# Side-chain replacements in a nanobody designed against a VapC9 PIN-like protein

A single phenylalanine supplies the only aromatic ring in the site examined here, a mostly helical surface rich in arginine and lysine. The target is the VapC9 PIN-like domain-containing protein of a Thermoproteota archaeon, and the binder is a nanobody (VHH). All structures are computed, and each effect comes from comparing modelled complexes rather than from a measurement.

Target sequence: MDELEMSRLLVLDSSVLFAIFEKDVPIDLSSIIDLVHPKRLVILSPCVEEIEGKMESGSLRERSIARSIIATIRKLGIDEEECELEVCDEAIISYCRGKRNVVVATLDNELKNRLLKEGIAVIYLRASKKPVLEEPQV

Starting nanobody: QVQLVESGGGLVQPGGRLRLSCAASGFTFSPLSMQWYRQSPGTERELVAAIYPDIDSTDYGDSVKGRFTISRDNAKTTVYLEMNSLKPEDTATYYCSALDESGEYWGRGTQVTVSS

Computed backbone of the complex, before any changes:
């Protein structure tokens, strides 16, 4: 119960946060959290930079959503982890490689498949369905 | 139960002023943002202005920047939209909206008509 291996880190893809706030999926962040019961929520610095880029460009709606996402990251204590890689997807794969205690939330089927090949569990989100926790095969 | 109630709409001549109010209640937490949208018949809703809770920063649509001001009261339960230099193209139903991590909430709207 008290071992680190009893609970997982939830790594958030920036696209998931956009999808939730734009209502592109029928779920909220709490539903994802309830599925995994994570010890920590993590977002990687290139993914935060992607969100911050939207705050400076795009339509008023896009800027508003991005600002609300940043506020949520702060409000919920989502840890920003530094990564030297510049691309969010690549940073996620690099961060998760070799870790057995992580789950990645994503809507991206290609990223999901890459993560599963690396032995990383995924919460996969789709526009019309409940989130599904997909475990890598042994 | 979340509730948003707009008021302050009406008929005004071009160049006129109006102040819209949005009273918010029933939130478990303070919203992440409060917003004003508008919609004319046959169009999609357009985000007009937003205010964010942490630092009261604001953002505006290009068509209203410099003419409209969004603000909120000290208790953060009422949001205002000060509309100056009103034009016929500002005619629309104006909706208050609130966003938190659990959802997006809407008021019923208040009509603003700018006509000579």
């Amino acid at each position: 119960m008290d071992e680190l291996e009893m609970s997982r880190l939830l790594v958030l893809d920036s696209s998931v946060l956009f999808a939730i706030f734009e209502k592109d999926v029928p779920i909220d962040l709490s539903s994802i959290i309830d599925l995994v019961h994570p010890k920590r929520l993590v977002i990687l610095s290139p993914c935060v930079e992607e969100i911050e880029g939207k705050m400076e460009s795009g339509s008023l709606r896009e800027r508003s959503i991005a600002r609300s996402i940043i506020a949520t990251i702060r409000k919920l204590g989502i840890d920003e982890e530094e990564c030297e890689l510049e691309v969010c997807d690549e940073a996620i794969i690099s961060y998760c490689r070799g870790k057995r205690n992580v789950v990645v939330a994503t809507l991206d089927n290609e990223l999901k498949n890459r993560l599963l090949k690396e032995g990383i569990a995924v919460i996969y989100l789709r526009a019309s369905k409940k989130p599904v926790l997909e475990e890598p095969q042994v | 139960q979340v509730q948003l109630v707009e008021s302050g709409g009406g008929l005004v001549q071009p160049g006129g002023r109006l102040r819209l109010s949005c009273a918010a209640s029933g939130f478990t937490f303070s919203p992440l943002s409060m917003q004003w949208y508008r919609q004319s018949p046959g169009t999609e809703r357009e985000l007009v202005a937003a205010i964010y809770p942490d630092i009261d920063s604001t953002d505006y649509g290009d068509s209203v920047k410099g003419r409209f001001t969004i603000s909120r009261d000290n208790a953060k339960t009422t949001v205002y939209l000060e509309m100056n230099s009103l034009k016929p193209e500002d005619t629309a139903t104006y909706y208050c909206s609130a966003l938190d991590e659990s959802g997006e909430y809407w008021g019923r709207g208040t009509q603003v008509t700018v006509s000579s």

Numbering is sequential along each chain and follows no antibody scheme. Each step makes one or more replacements in the nanobody and is compared with the current lead, the best design up to that point.

In the starting model, CDR2 lies against the target helix bearing R63, S64 and R67. CDR1 meets target S68, A71, T72 and K75, and both CDR1 and CDR3 touch the phenylalanine, target F21. Framework residues reach target L60 and R61.

## The central helix and the surrounding loops

Step 1 is Y52F, and predicted affinity rises sharply. In CDR2, Y52 packs against target S64 and R67 and hydrogen bonds to S64. F52 keeps the packing without the bond. The ring appears to be the useful part, while the hydroxyl may cost more to strip of water than its hydrogen bond repays. This variant becomes the current lead.

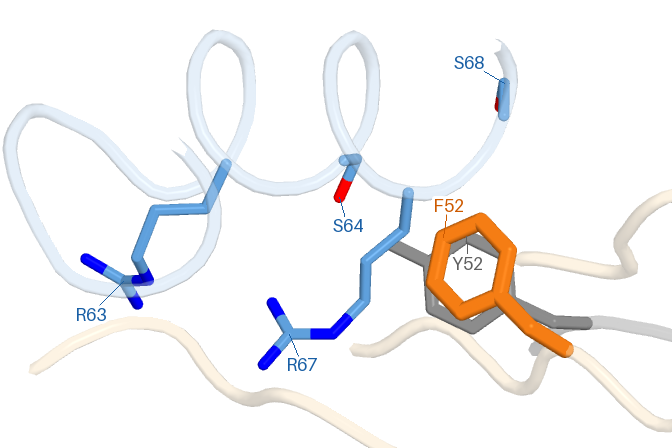
Y52F beside target R63, S64, R67 and S68, with the old side chain in gray, the new one in orange and target residues in blue. Each close-up shows one of several predicted models, with close polar atoms joined by dashes; only those that persist from model to model count as bonds in the text.

Step 2, P31T/F52W/I55T/E101D, is predicted to be deleterious. W52 retains the ring packing and adds hydrogen bonds to target S68 and the S64 backbone, while D101 in CDR3 keeps the salt bridge to target K75. However, T55 gives up the isoleucine's packing on target R67, A71 and R74, T31 has no lasting contact, and the nanobody shifts position. The loss cannot be assigned to any one replacement, and the lead is unchanged.

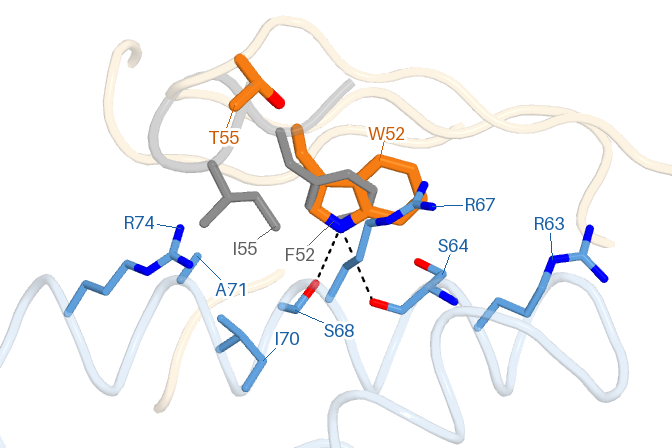
F52W and I55T with target S64, R67, S68, A71 and R74.

D100N, in step 3, is predicted to be neutral. Neither side chain at this CDR3 position holds a steady contact with the target, which may explain why the charge is dispensable in this design. Elsewhere, nanobody S30 gains a hydrogen bond to target K75 and L99 packs on target F21, without net benefit. D100 stays.

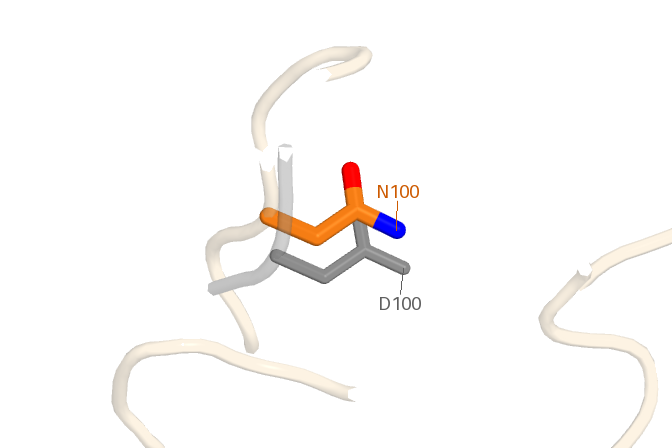
D100N, with no target residue close enough to be drawn.

Step 4 introduces A50N, and predicted affinity falls steeply. A50 in CDR2 only grazes target S64, yet the asparagine variant has no reliable modelled placement. A plausible inference is that the space here suits a methyl group and cannot take a larger, polar amide. The alanine is retained.

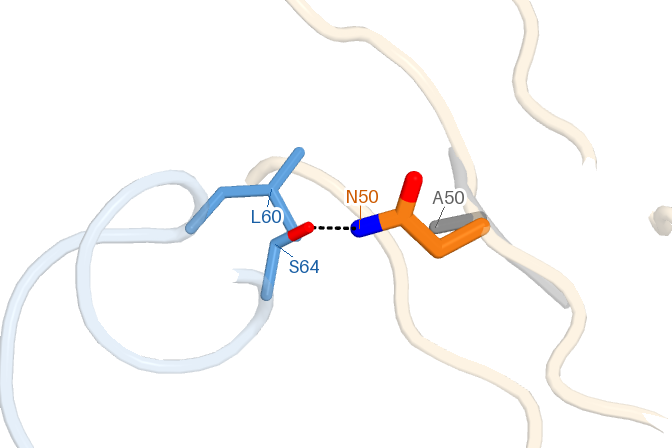
A50N near target L60 and S64.

In step 5, S30L/F52Y/I55Q/D59E is predicted to destabilize the complex severely. In the lead, the S30 backbone hydrogen bonds to target K75, I55 supplies nonpolar packing, and D59 forms salt bridges with target R63 and R67. The variant cannot be positioned with confidence and is dropped. Restoring Y52 undoes the gain of step 1 and probably contributes, but the shares of the other replacements are unknown.

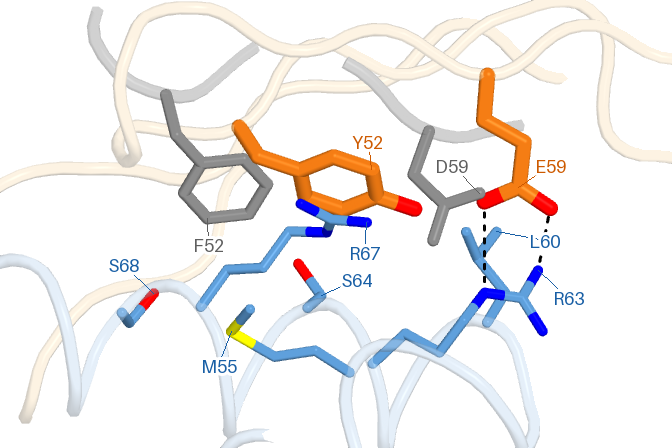
D59E and F52Y with target L60, R63, S64, R67 and S68.

## The basic residues and the CDR1 edge

Step 6, P31V/L32F/D54W/L99K, is predicted to be strongly deleterious. Of the original residues, only L32 in CDR1 packs firmly, against target A71 and K75; the others brush the surface. No dependable arrangement emerges for the variant. Added bulk, loss of an acid near target R74 and K75, and a new lysine facing a basic site are all possible causes. The lead stands.

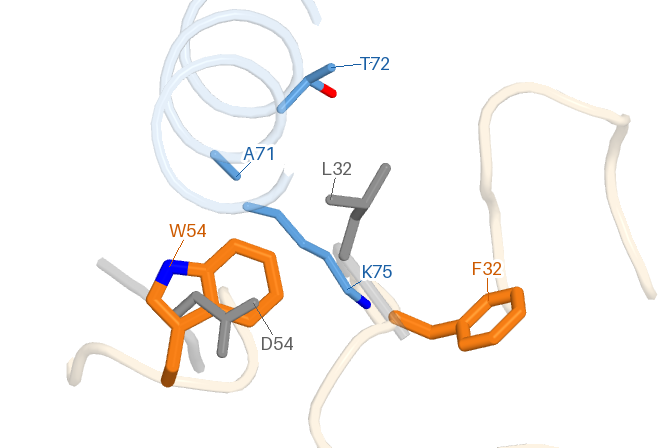
D54W and L32F near target A71, T72 and K75, with the variant laid onto the earlier design's pose.

With L32I/D59R in step 7, predicted affinity drops by a wide margin. D59 in CDR2 pairs with target R63 and R67 and packs on target L60, so an arginine here would put positive charge against positive charge. Repulsion is the natural explanation for the uncertain placement of this variant, although the branched I32 may also fit poorly. Neither replacement is kept.

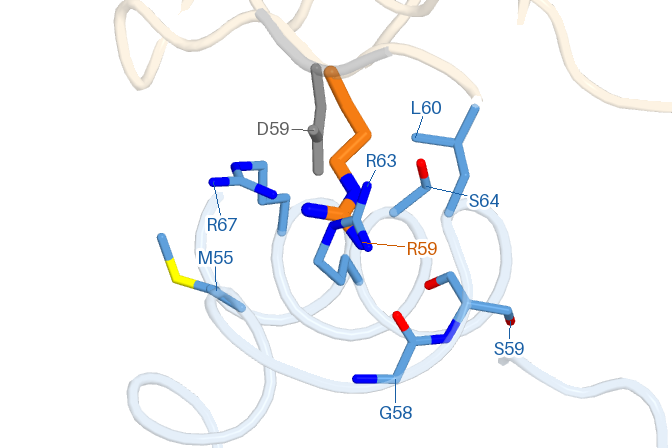
D59R near target L60, R63 and R67, with the variant laid onto the earlier design's pose.

Step 8 combines S30R/P31D/I55F/S57I and is predicted to destabilize the complex greatly. The lead's S57, in CDR2, hydrogen bonds to target R67, which an isoleucine side chain cannot do. F55 adds bulk where I55 already meets the helix, and R30 brings positive charge near target K75. The model settles on no convincing pose, so these remain conjectures, and the set is discarded.

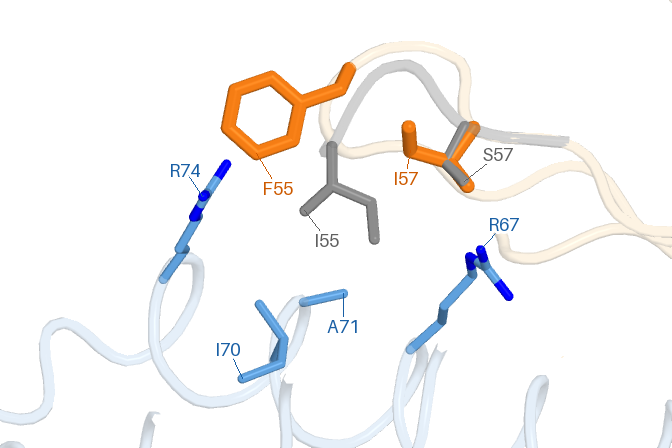
I55F and S57I near target R67, I70, A71 and R74, with the variant laid onto the earlier design's pose.

L32Y/S33Y, in step 9, is predicted to be deleterious. Y32 packs on target T72 and K75 in place of A71 and K75, and Y33 presses on target S68, which the serine only skims. Some contacts form elsewhere, but the salt bridge from nanobody E101 to target K75 disappears. Adjacent rings in CDR1 may crowd the interface at the expense of that ion pair. The lead does not change.

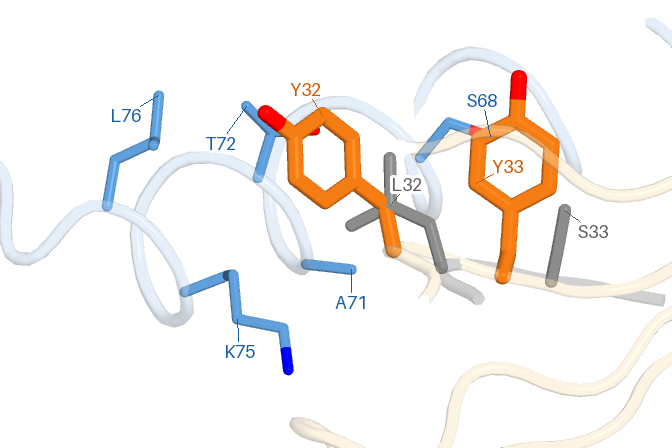
L32Y and S33Y with target S68, A71, T72, K75 and L76.

## The surface around target S64 and S68

Step 10 is F52N, and the predicted loss of affinity is large. The ring that lies on target S64 and R67 gives way to a short amide, and the complex is no longer modelled with confidence. Together with step 1, this suggests that the position needs a broad, nonpolar face more than a hydrogen-bonding group. F52 remains.

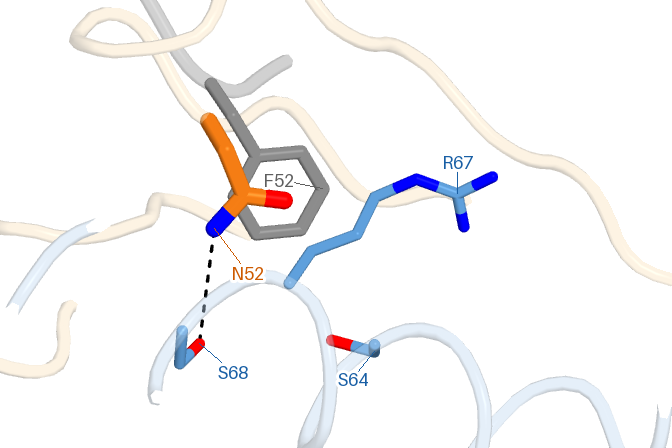
F52N beside target S64, R67 and S68.

In step 11, F29D/A50T/F52Q/E101D is predicted to be highly deleterious. The variant loses the F29 ring that packs on target K75, loses the F52 ring, enlarges position 50 and shortens the acid at 101. Its placement is unresolved. The result agrees with steps 4 and 10, though it isolates none of the replacements, and none is carried forward.

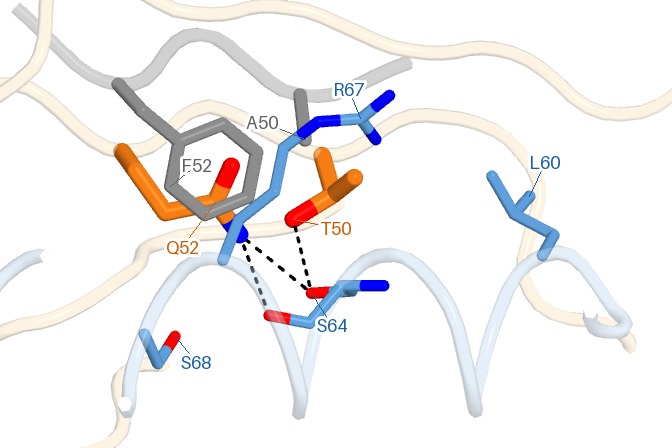
F52Q and A50T with target L60, S64, R67 and S68.

S33I, in step 12, lowers predicted affinity. The serine makes only glancing contact with target S68, and the isoleucine makes equally marginal contact with S64 and S68. The contacts alone do not explain the decline, but a branched side chain may be awkward this close to the helix. The replacement is set aside.

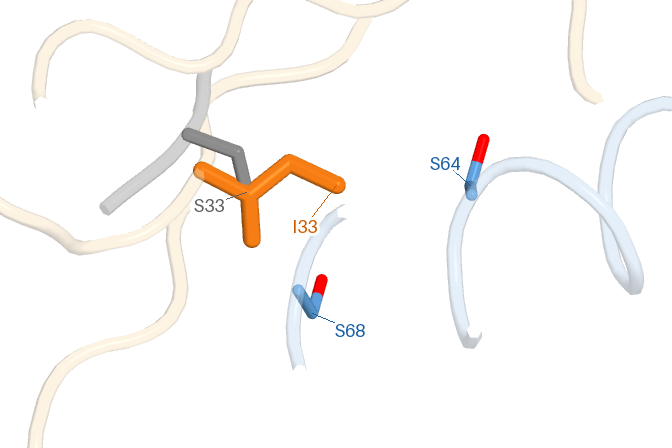
S33I near target S64 and S68.

## The charged rim around target R67, R74 and K75

Step 13, S30N, leaves predicted affinity essentially unchanged. The hydrogen bond from this CDR1 position to target K75 uses the backbone and survives the replacement. N30 adds packing on that lysine, and nanobody L32 gains contact with target T72, but neither brings a clear advantage. The lead keeps S30.

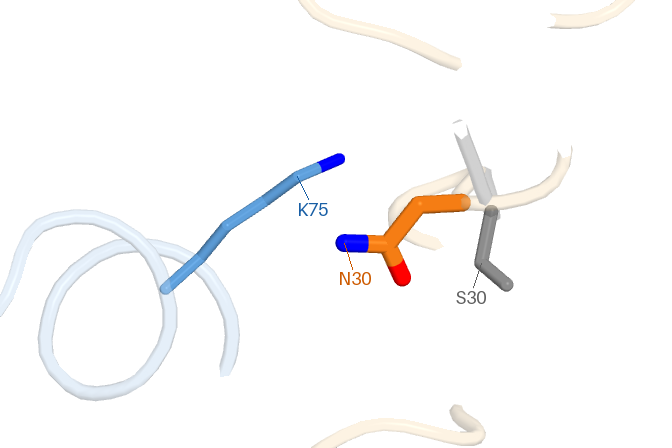
S30N beside target K75.

In step 14, S33A/S57E is predicted to stabilize the complex. E57 turns the serine's hydrogen bond with target R67 into a salt bridge and also packs along the arginine. A33 stays in light contact with target S68, and nanobody L32 gains packing on target F21 and T72. The ion pair is an appealing explanation, but its effect is not separated from that of the alanine. Both replacements enter the current lead.

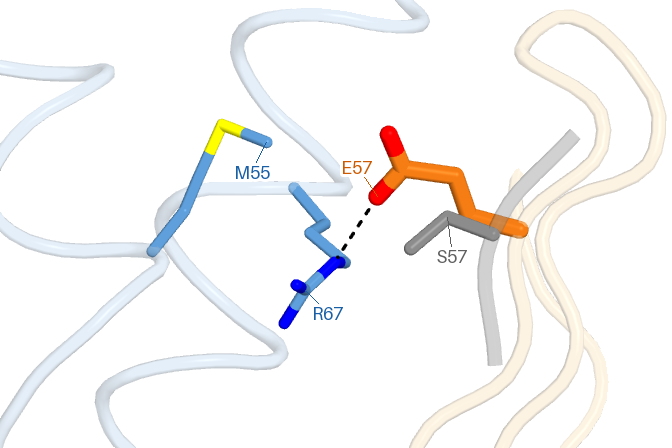
S57E with target M55 and R67.

Step 15, S30G/L32I/D54K/G103R, is predicted to be markedly deleterious. G30 loses the backbone bond to target K75, and I32 forfeits the leucine's packing on target F21, A71 and T72. K54 lies against target R74 and K75, where like charges presumably repel. New salt bridges, from R103 to target D28 and from D100 to target K75, do not compensate, and the variant is dropped.

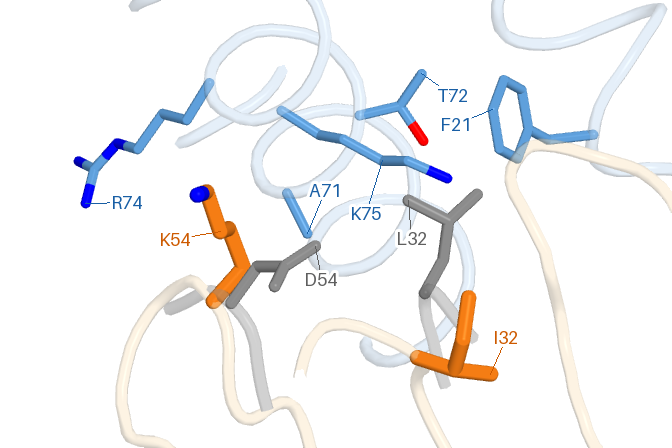
L32I and D54K with target F21, A71, T72, R74 and K75.

P31E/L32Y/I55T/S102T, in step 16, is predicted to be beneficial. Where the proline has no steady contact, E31 packs on target K75 and forms a salt bridge with it. Y32 and T55 surrender nearly all the packing of their predecessors, and T102 just reaches target K23. Meanwhile, nanobody D54 pairs with target R74, P53 packs on target A71, and Y37 hydrogen bonds to target R61.

Better charge pairing may outweigh the lost packing, although no replacement can be credited alone. L32Y and I55T also appear in the unfavorable steps 9 and 2, respectively, so neither is shown to help by itself. The whole set passes into the current lead.

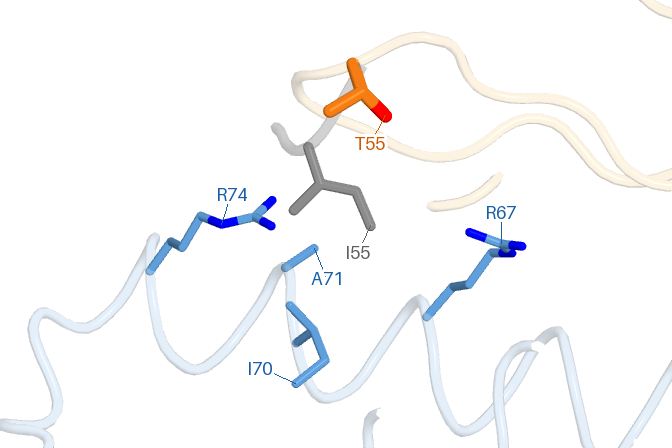
I55T near target R67, I70, A71 and R74.

## CDR3 and target F21

Step 17 introduces L99E and is predicted to be neutral. Like the leucine, E99 packs on target F21, and it adds salt bridges to target K23 and R61. However, nanobody Y37 loses its hydrogen bond to R61, D100 loses its backbone bond to K23, and E31 no longer packs on target K75. The new acid seems to trade one set of interactions for another. L99 is retained.

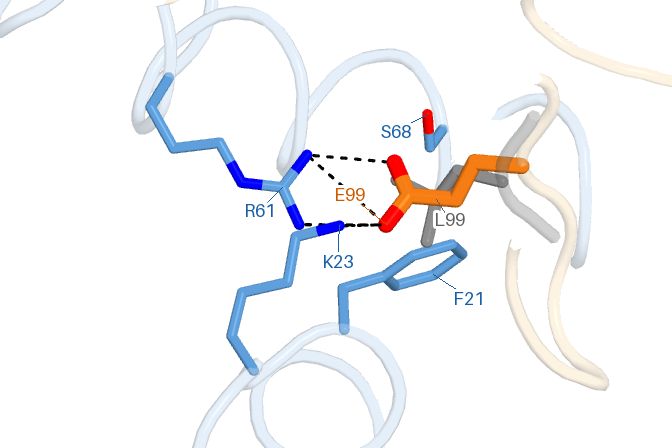
L99E with target F21, K23, R61 and S68.

In step 18, A33N/L99W is predicted to destabilize the complex substantially. N33 gains a hydrogen bond to target S68, and W99 extends its packing from target F21 to S64, I65 and S68. Yet the salt bridge from E31 to target K75 is lost, as are the hydrogen bond from E101 to target T72 and the packing of E104 on target K23. The larger side chains may push neighboring loop residues off their partners. The lead is unchanged.

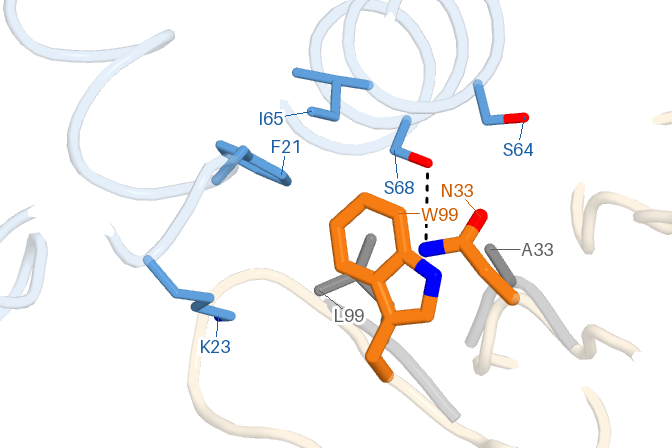
L99W and A33N with target F21, K23, S64, I65 and S68.

## The interface as a whole

The best design overall is the lead from step 16, carrying P31E/L32Y/S33A/Y52F/I55T/S57E/S102T. Its predicted affinity is far above that of the starting nanobody, and its interface is modelled with confidence.

Final nanobody: QVQLVESGGGLVQPGGRLRLSCAASGFTFSEYAMQWYRQSPGTERELVAAIFPDTDETDYGDSVKGRFTISRDNAKTTVYLEMNSLKPEDTATYYCSALDETGEYWGRGTQVTVSS

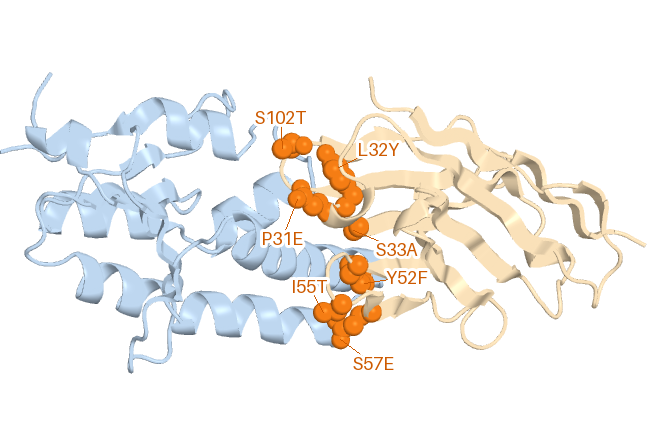
The whole final complex, with the target in pale blue, the nanobody in pale orange and side chains that differ from the start as orange spheres.

The predictions favor an aromatic center surrounded by acids. The best-supported preference is phenylalanine at nanobody position 52, lying on target S64 and R67. Around it, nanobody E57 pairs with target R67, D59 with R63, D54 with R74 and E104 with R61, while E31, D100 and E101 converge on target K75. Nonpolar contact comes from nanobody L47 on target L60, P53 on target A71 and L99 on target F21. Position 99 accepts glutamate about as well as leucine, which shows that a further salt bridge need not add predicted affinity.

The predictions also favor small side chains at nanobody positions 33 and 50, close to target S68 and S64. They disfavor a hydroxyl on the ring at 52 or an amide in its place. On the weaker evidence of combined replacements, they disfavor positive charge at 54 and 59, and bulky additions at 33 or 99 that gain local contact while the ion pairs with target K75 are disrupted.